# Mutating a nanobody against an Acetobacteraceae thioredoxin family protein

The starting design was a 115-residue nanobody (VHH) that sat against a mostly hydrophobic patch on a thioredoxin family protein from Acetobacteraceae. All the structures and binding effects here came from computation, with no measurement behind them.

Target, possibly a single domain of the protein: LVALSPAALLLLLPSSSEISARSLSANADTATAFSPERLVSLRKDGKPVFVDMTAAWCITCLVNDHVALESSVVQKVFAQNGVVFMKGDWTNRDASITTFLRDHGRDGVPLYVYYPAHAEGRILPQVLTPDMVVQAVKGK

Starting nanobody: QVQLQESGGGLVQPGGSLRLSCAASGSISSILFMGWYRQPPGKQREWVATIISNGDTLYADSVKGRFAISRDNAKNTVYLQMNDLKPEDTAVYYCNAVGEDFDSWGQGTQVTVSS

Folding the sequences together gives this model.
């Protein structure tokens, strides 16, 4: 289960503190980096998209990653439903991510938006359980 | 609502140990995770450690291997065991509890590591 073609070409990681890169490669979840243009393109292609707006300093984001997004049941339901996982890194207050947050009524992270194929996005709660994510993907 | 009461701060020599306590009361069954933050003199508050309701623990890189977070469910208390303390660990330590609809903080306890 490998969407590795673009990630395999960019092996410029000089730091020895990058333990997650060592264990699984640089992008463990094969997450697509957020851009507004990429989101529009994926939605036009009929792809379901899960948008995860996060930051390195966001501890609620870290807990949600651990409890829900990295769980085997969520990873499986994403794979089974062809869900593209798109991550926006707001650590340094990227302008396009700031705009996206404001468009969704938020002035900070976390923000989770699930876009079903051919449908409007649905905002999930700021504190996630695996069941919440599974239910969102399955339409329940 | 959840109320948090920290204790256990103090003055300790480098290399020493200290255990902080954070007692929780109120709507404690709704807590999803608890943790510790610290604010060093003249710096912004920084995350230290988190314990999740399922028992899993997470640590900032700067404290891994020296600090241990744990919970006593009978006392509704979270502990931070701090070993091999360094002057850089000097800070006000804050307890935090997060639930689905709340984010509660204690008033802080001072830890000073000095010879």
């Amino acid at each position: 289960l490998v969407a590795l073609s673009p990630a395999a070409l960019l092996l410029l990681l000089p730091s020895s503190s990058e333990i997650s890169a060592r264990s699984l490669s640089a992008n463990a979840d094969t997450a697509t980096a957020f851009s507004p243009e990429r989101l529009v393109s994926l939605r036009k292609d009929g792809k379901p998209v899960f948008v995860d707006m996060t930051a390195a300093w966001c501890i609620t984001c870290l807990v949600n990653d651990h409890v829900a997004l990295e769980s085997s049941v969520v990873q499986k339901v994403f794979a089974q439903n062809g869900v593209v996982f798109m991550k926006g890194d707001w650590t340094n207050r990227d302008a396009s991510i700031t705009t996206f947050l404001r468009d969704h009524g938020r002035d900070g992270v976390p923000l989770y938006v699930y876009y079903p194929a051919h449908a409007e996005g649905r905002i999930l709660p700021q504190v996630l359980t695996p069941d919440m994510v599974v239910q969102a993907v399955k339409g329940k | 609502q959840v109320q948090l009461q920290e204790s256990g701060g103090g003055l300790v020599q480098p290399g020493g140990s200290l255990r902080l306590s954070c007692a929780a009361s109120g709507s404690i069954s709704s807590i999803l995770f608890m943790g510790w933050y610290r604010q060093p003199p003249g710096k912004q508050r920084e995350w230290v450690a988190t314990i999740i309701s399922n028992g899993d623990t997470l640590y900032a890189d700067s404290v891994k291997g020296r600090f241990a977070i744990s919970r006593d469910n009978a006392k509704n208390t979270v502990y931070l065991q701090m070993n091999d303390l360094k002057p850089e660990d000097t800070a006000v330590y804050y307890c935090n509890a997060v639930g689905e609809d709340f984010d509660s903080w204690g008033q802080g306890t001072q830890v000073t590591v000095s010879s």

Numbering is sequential along each chain, with no antibody scheme applied.

The nanobody's framework residues Y37 and W47 lay against target I59, with W47 also reaching target L62. In CDR1, F33 covered target T60 and V63, while L32 touched target V127. In CDR2, I52 met target V63, H66 and V67, L58 rested on target L62, and D56 both packed against and hydrogen-bonded to target H66. These target residues were all helical except V127, which lay in a loop.

Each candidate added one nanobody mutation to the best design so far and was compared with that design.

## Candidate 1: E100->Q

E100->Q, in CDR3, was predicted to boost binding. The glutamate had only grazed target M132. In a shifted pose, the glutamine packed against target V127 and hydrogen-bonded to its backbone, and nanobody L58 gained contact with target V63. A neutral amide can donate a hydrogen bond where a carboxylate cannot, and it is easier to bury, so it plausibly suited this loop better. The mutation was carried forward.

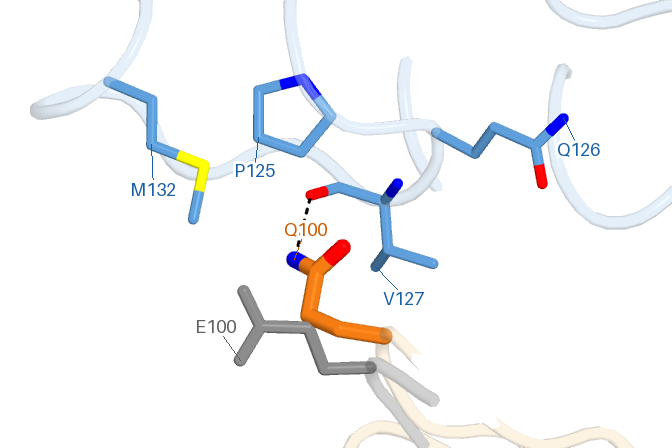
E100->Q near target P125, Q126, V127 and M132, with the old side chain in gray, the new one in orange and target residues in blue. In every panel, a dashed line is a polar contact in that particular model; the text counts only contacts that most of the models share.

## Candidate 2: D56->G

Predicted affinity was far lower with D56->G. The aspartate had hydrogen-bonded to target H66 and packed against it, whereas glycine hardly reached the histidine. Losing that polar pairing was the likely cost, though glycine may also have loosened CDR2.

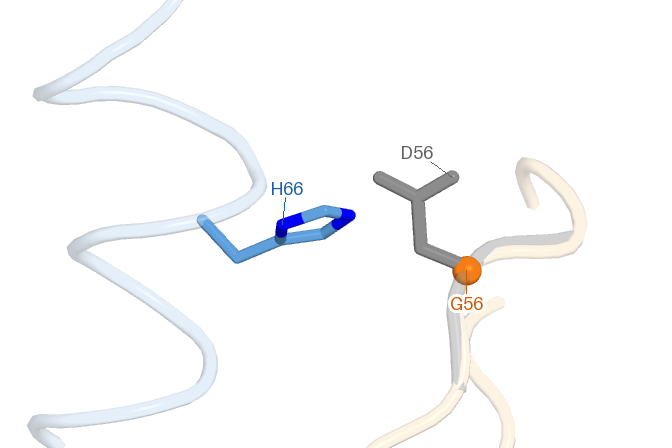
D56->G beside target H66, with the old binder overlaid on the new pose.

## Candidate 3: I52->Q

I52->Q was predicted to diminish binding sharply. In the best design so far, the isoleucine lay against target V63 and V67. With glutamine, no reliable pose emerged, so there were no new contacts to inspect. Valine side chains offer an amide no hydrogen-bonding partner, which may explain the loss.

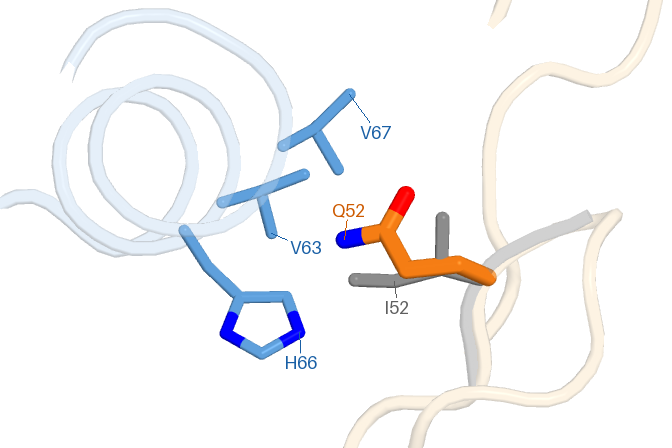
I52->Q with target V63, H66 and V67, the variant superimposed on the earlier design's pose.

## Candidate 4: D56->Q

With D56->Q, predicted affinity dropped a long way. The pose moved, and the glutamine held no consistent contact with the target in place of aspartate's bond to H66. Glutamine can form hydrogen bonds, so polarity alone seemed insufficient. Aspartate's shorter reach or its charge may have mattered.

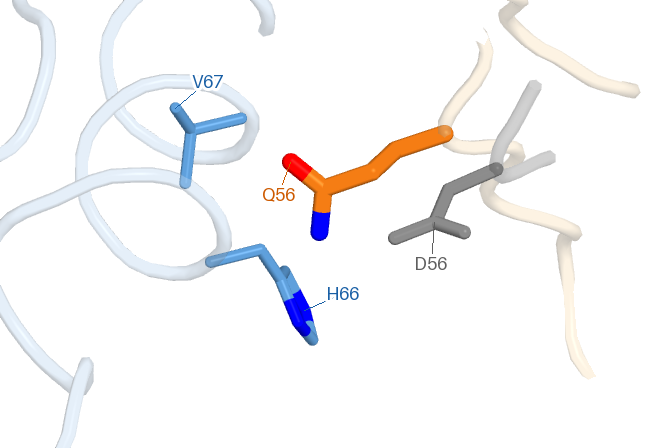
D56->Q shown with target H66 and V67.

## Candidate 5: D56->L

D56->L also gave much lower predicted affinity. Leucine still packed against target H66 but could not hydrogen-bond to it, and in the altered pose nanobody L58 lost target V63. This suggested that covering the histidine with a similarly shaped side chain was no substitute for the polar interaction.

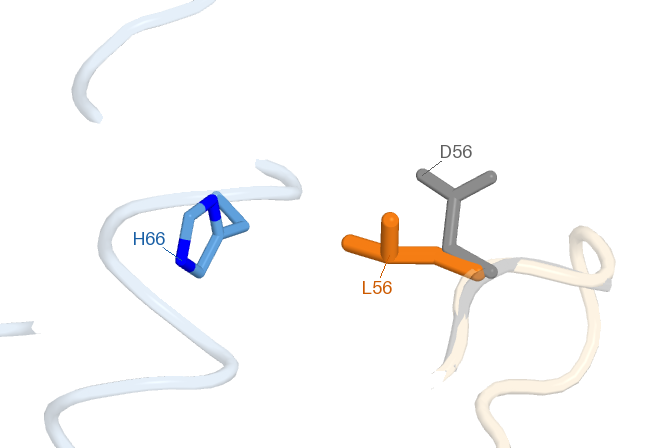
D56->L next to target H66, with the old binder placed on the new pose.

## Candidate 6: F33->D

A large fall in predicted affinity followed F33->D. The phenylalanine had spanned target T60, V63 and V127, bridging the helical patch and the loop. The aspartate variant could not be placed with confidence. Presumably a small, charged group was a poor replacement for a broad ring on this largely nonpolar surface.

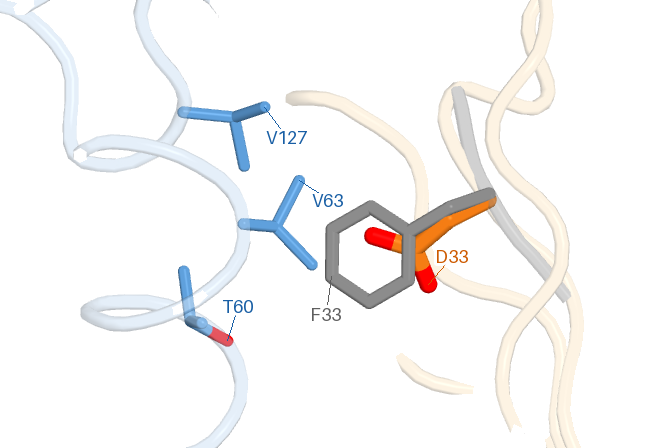
F33->D with target T60, V63 and V127, the variant overlaid on the earlier design's pose.

## Candidate 7: F33->Y

F33->Y was predicted to diminish binding greatly, although it added only a hydroxyl. Tyrosine kept target V63 but gave up T60 and V127. As the pose shifted, nanobody L58 came off target L62, and Q100 lost both its packing and its hydrogen bond at target V127. The site may have had no room or partner for the hydroxyl, with effects that spread across the interface.

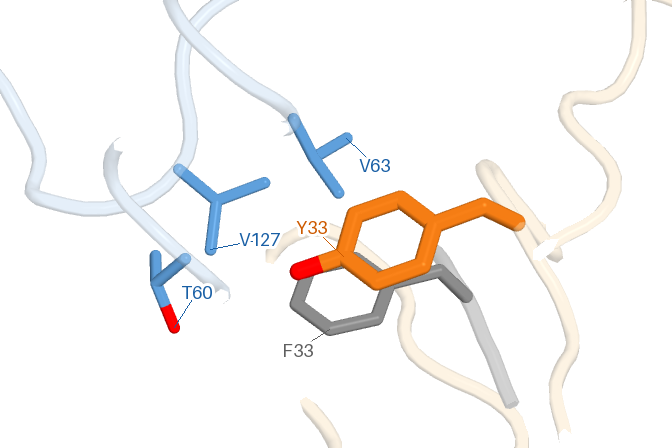
F33->Y shown against target T60, V63 and V127.

## Candidate 8: L58->I

Predicted affinity was lower for L58->I. Leucine had touched target L62 and V63, while isoleucine retained only L62. The two are equally large and both hydrophobic, so shape was the likely issue: isoleucine branches closer to the backbone and presents a different tip.

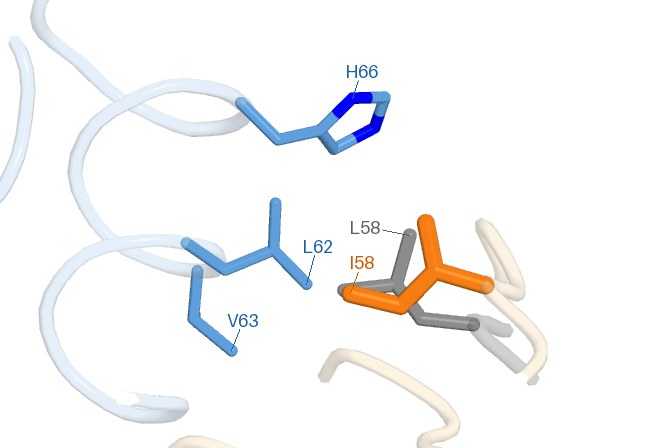
L58->I with target L62, V63 and H66.

## Candidate 9: Q100->V

Q100->V was predicted to diminish binding by a wide margin. Glutamine's packing and hydrogen bond at target V127 disappeared, the pose changed, and valine found no lasting contact. It was probably too short to reach the loop, and like the original glutamate, its side chain had no hydrogen bond to donate.

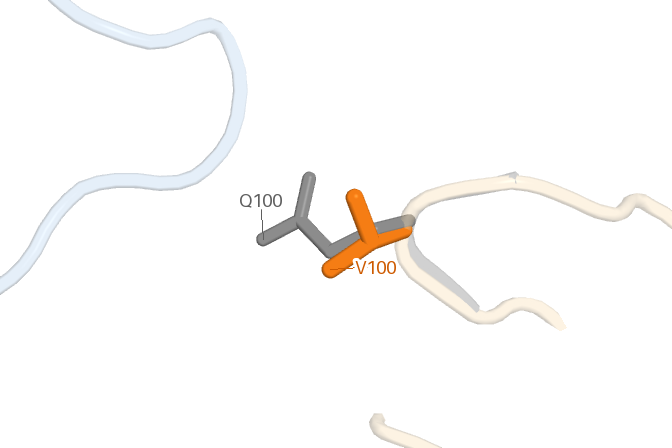
Q100->V with the old binder overlaid on the new pose and no target residue near enough to draw.

## Candidate 10: F33->L

For F33->L, predicted affinity was far lower. Leucine held on to target V63 but not T60 or V127. The nanobody repositioned, forming new hydrogen bonds from the G99 backbone and from Q100 to target Q126, while D56 stopped packing against target H66. Those new bonds apparently did not make up for the lost packing, and hydrophobicity alone did not seem to replace the ring.

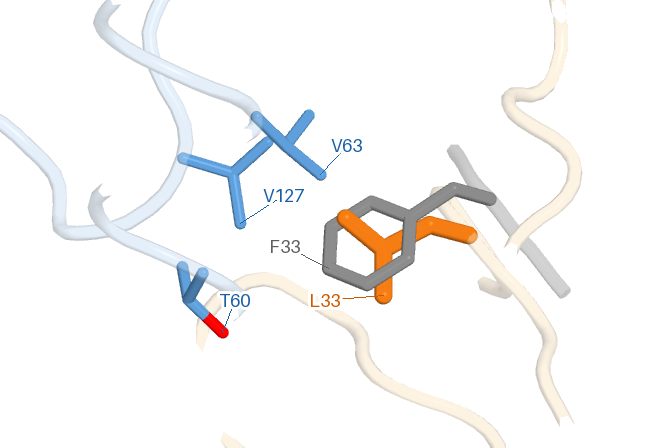
F33->L alongside target T60, V63 and V127.

## Candidate 11: L32->R

L32->R, in CDR1, raised predicted affinity. Arginine packed against target V127 as leucine had, the pose shifted, and nanobody Q100 lost its packing on V127 but kept the hydrogen bond. Arginine can lay its aliphatic stem on a hydrophobic residue while leaving its charge in water, but the contacts did not explain the gain. The mutation was carried forward, joining E100->Q in the best design so far.

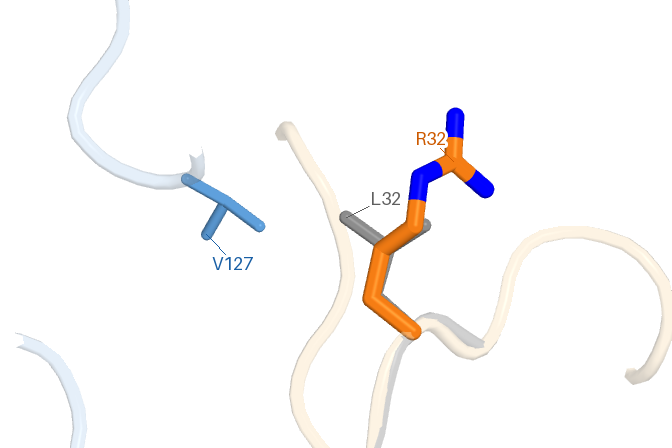
L32->R beside target V127, with the old binder superimposed on the new pose.

## Candidate 12: D56->Q with R32 present

On this background, D56->Q was predicted to diminish binding, though less severely than before. The pose moved, and glutamine only brushed target H66, without aspartate's hydrogen bond. Again, the longer, neutral side chain seemed unable to reproduce that pairing.

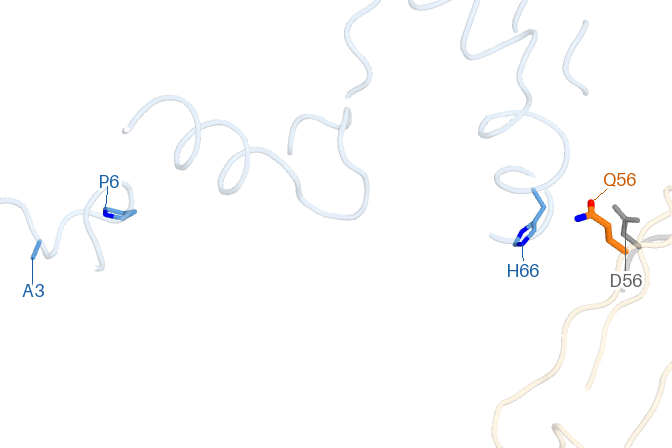
D56->Q with target A3, P6 and H66.

## Candidate 13: L58->I with R32 present

L58->I lowered predicted affinity here too. Leucine's packing on target L62 and V63 gave way, in a shifted pose, to glancing contacts with those residues and target I19. The result supported the idea that this spot depended on side-chain shape.

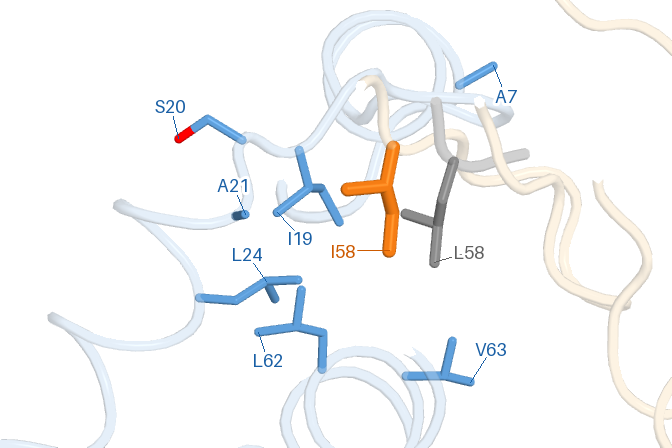
L58->I among target A7, I19, S20, A21, L24, L62 and V63.

## Candidate 14: L58->N

L58->N was predicted to diminish binding substantially. Where leucine had rested on target L62 and V63, the asparagine variant yielded no trustworthy pose. Asparagine branches where leucine does but ends in a polar amide, so the position probably needed nonpolar character as well as shape.

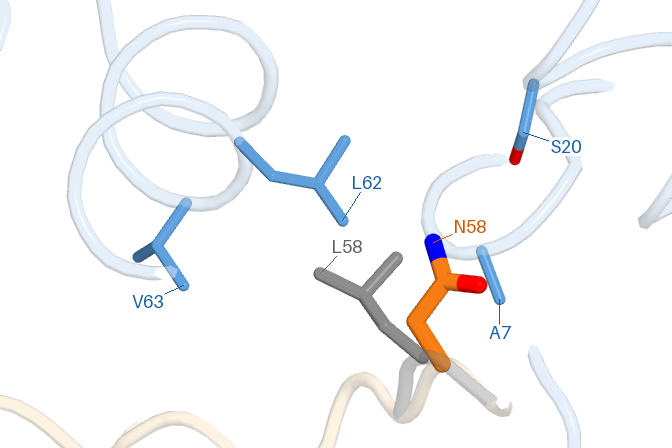
L58->N with target A7, S20, L62 and V63, the variant placed on the earlier design's pose.

## Candidate 15: I52->N

Predicted affinity fell steeply with I52->N. Isoleucine had been in contact with target V63, H66 and V67, and the variant's pose was too uncertain to interpret. Since the longer glutamine had fared similarly, the likelier problem was polarity next to the valines rather than length.

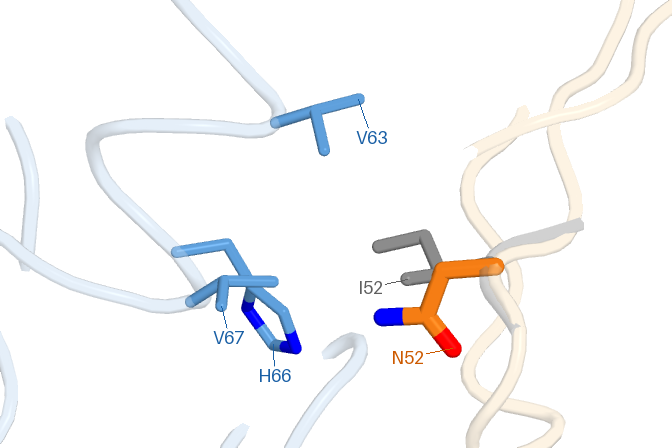
I52->N with target V63, H66 and V67, the variant overlaid on the earlier design's pose.

## The final design and what the target wants

The best design overall was candidate 11, carrying E100->Q and L32->R. Its predicted affinity was far higher than the starting design's, although confidence in the modelled interface was only moderate.

Final nanobody: QVQLQESGGGLVQPGGSLRLSCAASGSISSIRFMGWYRQPPGKQREWVATIISNGDTLYADSVKGRFAISRDNAKNTVYLQMNDLKPEDTAVYYCNAVGQDFDSWGQGTQVTVSS

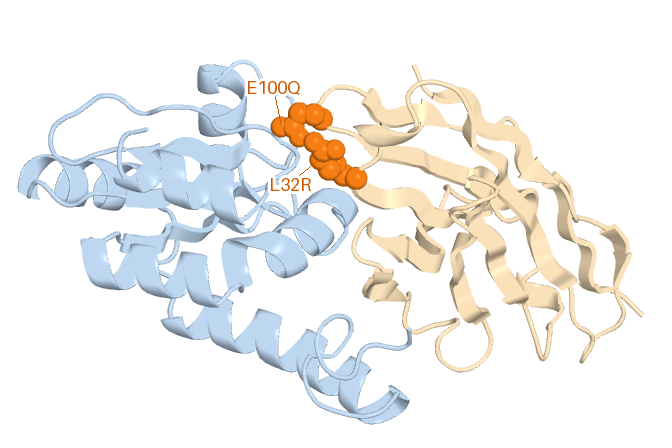
The whole final complex, with the target in pale blue, the binder in pale orange and the side chains that differ from the start as orange spheres.

The predictions favored a well-fitted hydrophobic face against the target's helical patch. That meant phenylalanine at nanobody position 33 over target T60 and V63, isoleucine at 52 against target V63, H66 and V67, and leucine at 58 on target L62 and V63. Nanobody Y37 and W47 covered target I59, but neither was mutated, so their importance remained untested.

Around that face, the predictions favored aspartate at nanobody position 56, hydrogen-bonded to target H66. Near the target's V127 loop, they preferred arginine to leucine at nanobody position 32, for unclear reasons, and glutamine to glutamate or valine at 100. The glutamine's backbone hydrogen bond to V127 was a plausible cause, though it was not among the firm contacts in the final model.

The changes to avoid, by these predictions, were polar or charged replacements at nanobody positions 33, 52 and 58, and substitutions that broke the pairing of D56 with target H66. Even conservative swaps such as F33->Y and L58->I lowered predicted affinity, suggesting that this patch was sensitive to exact shape as well as hydrophobicity.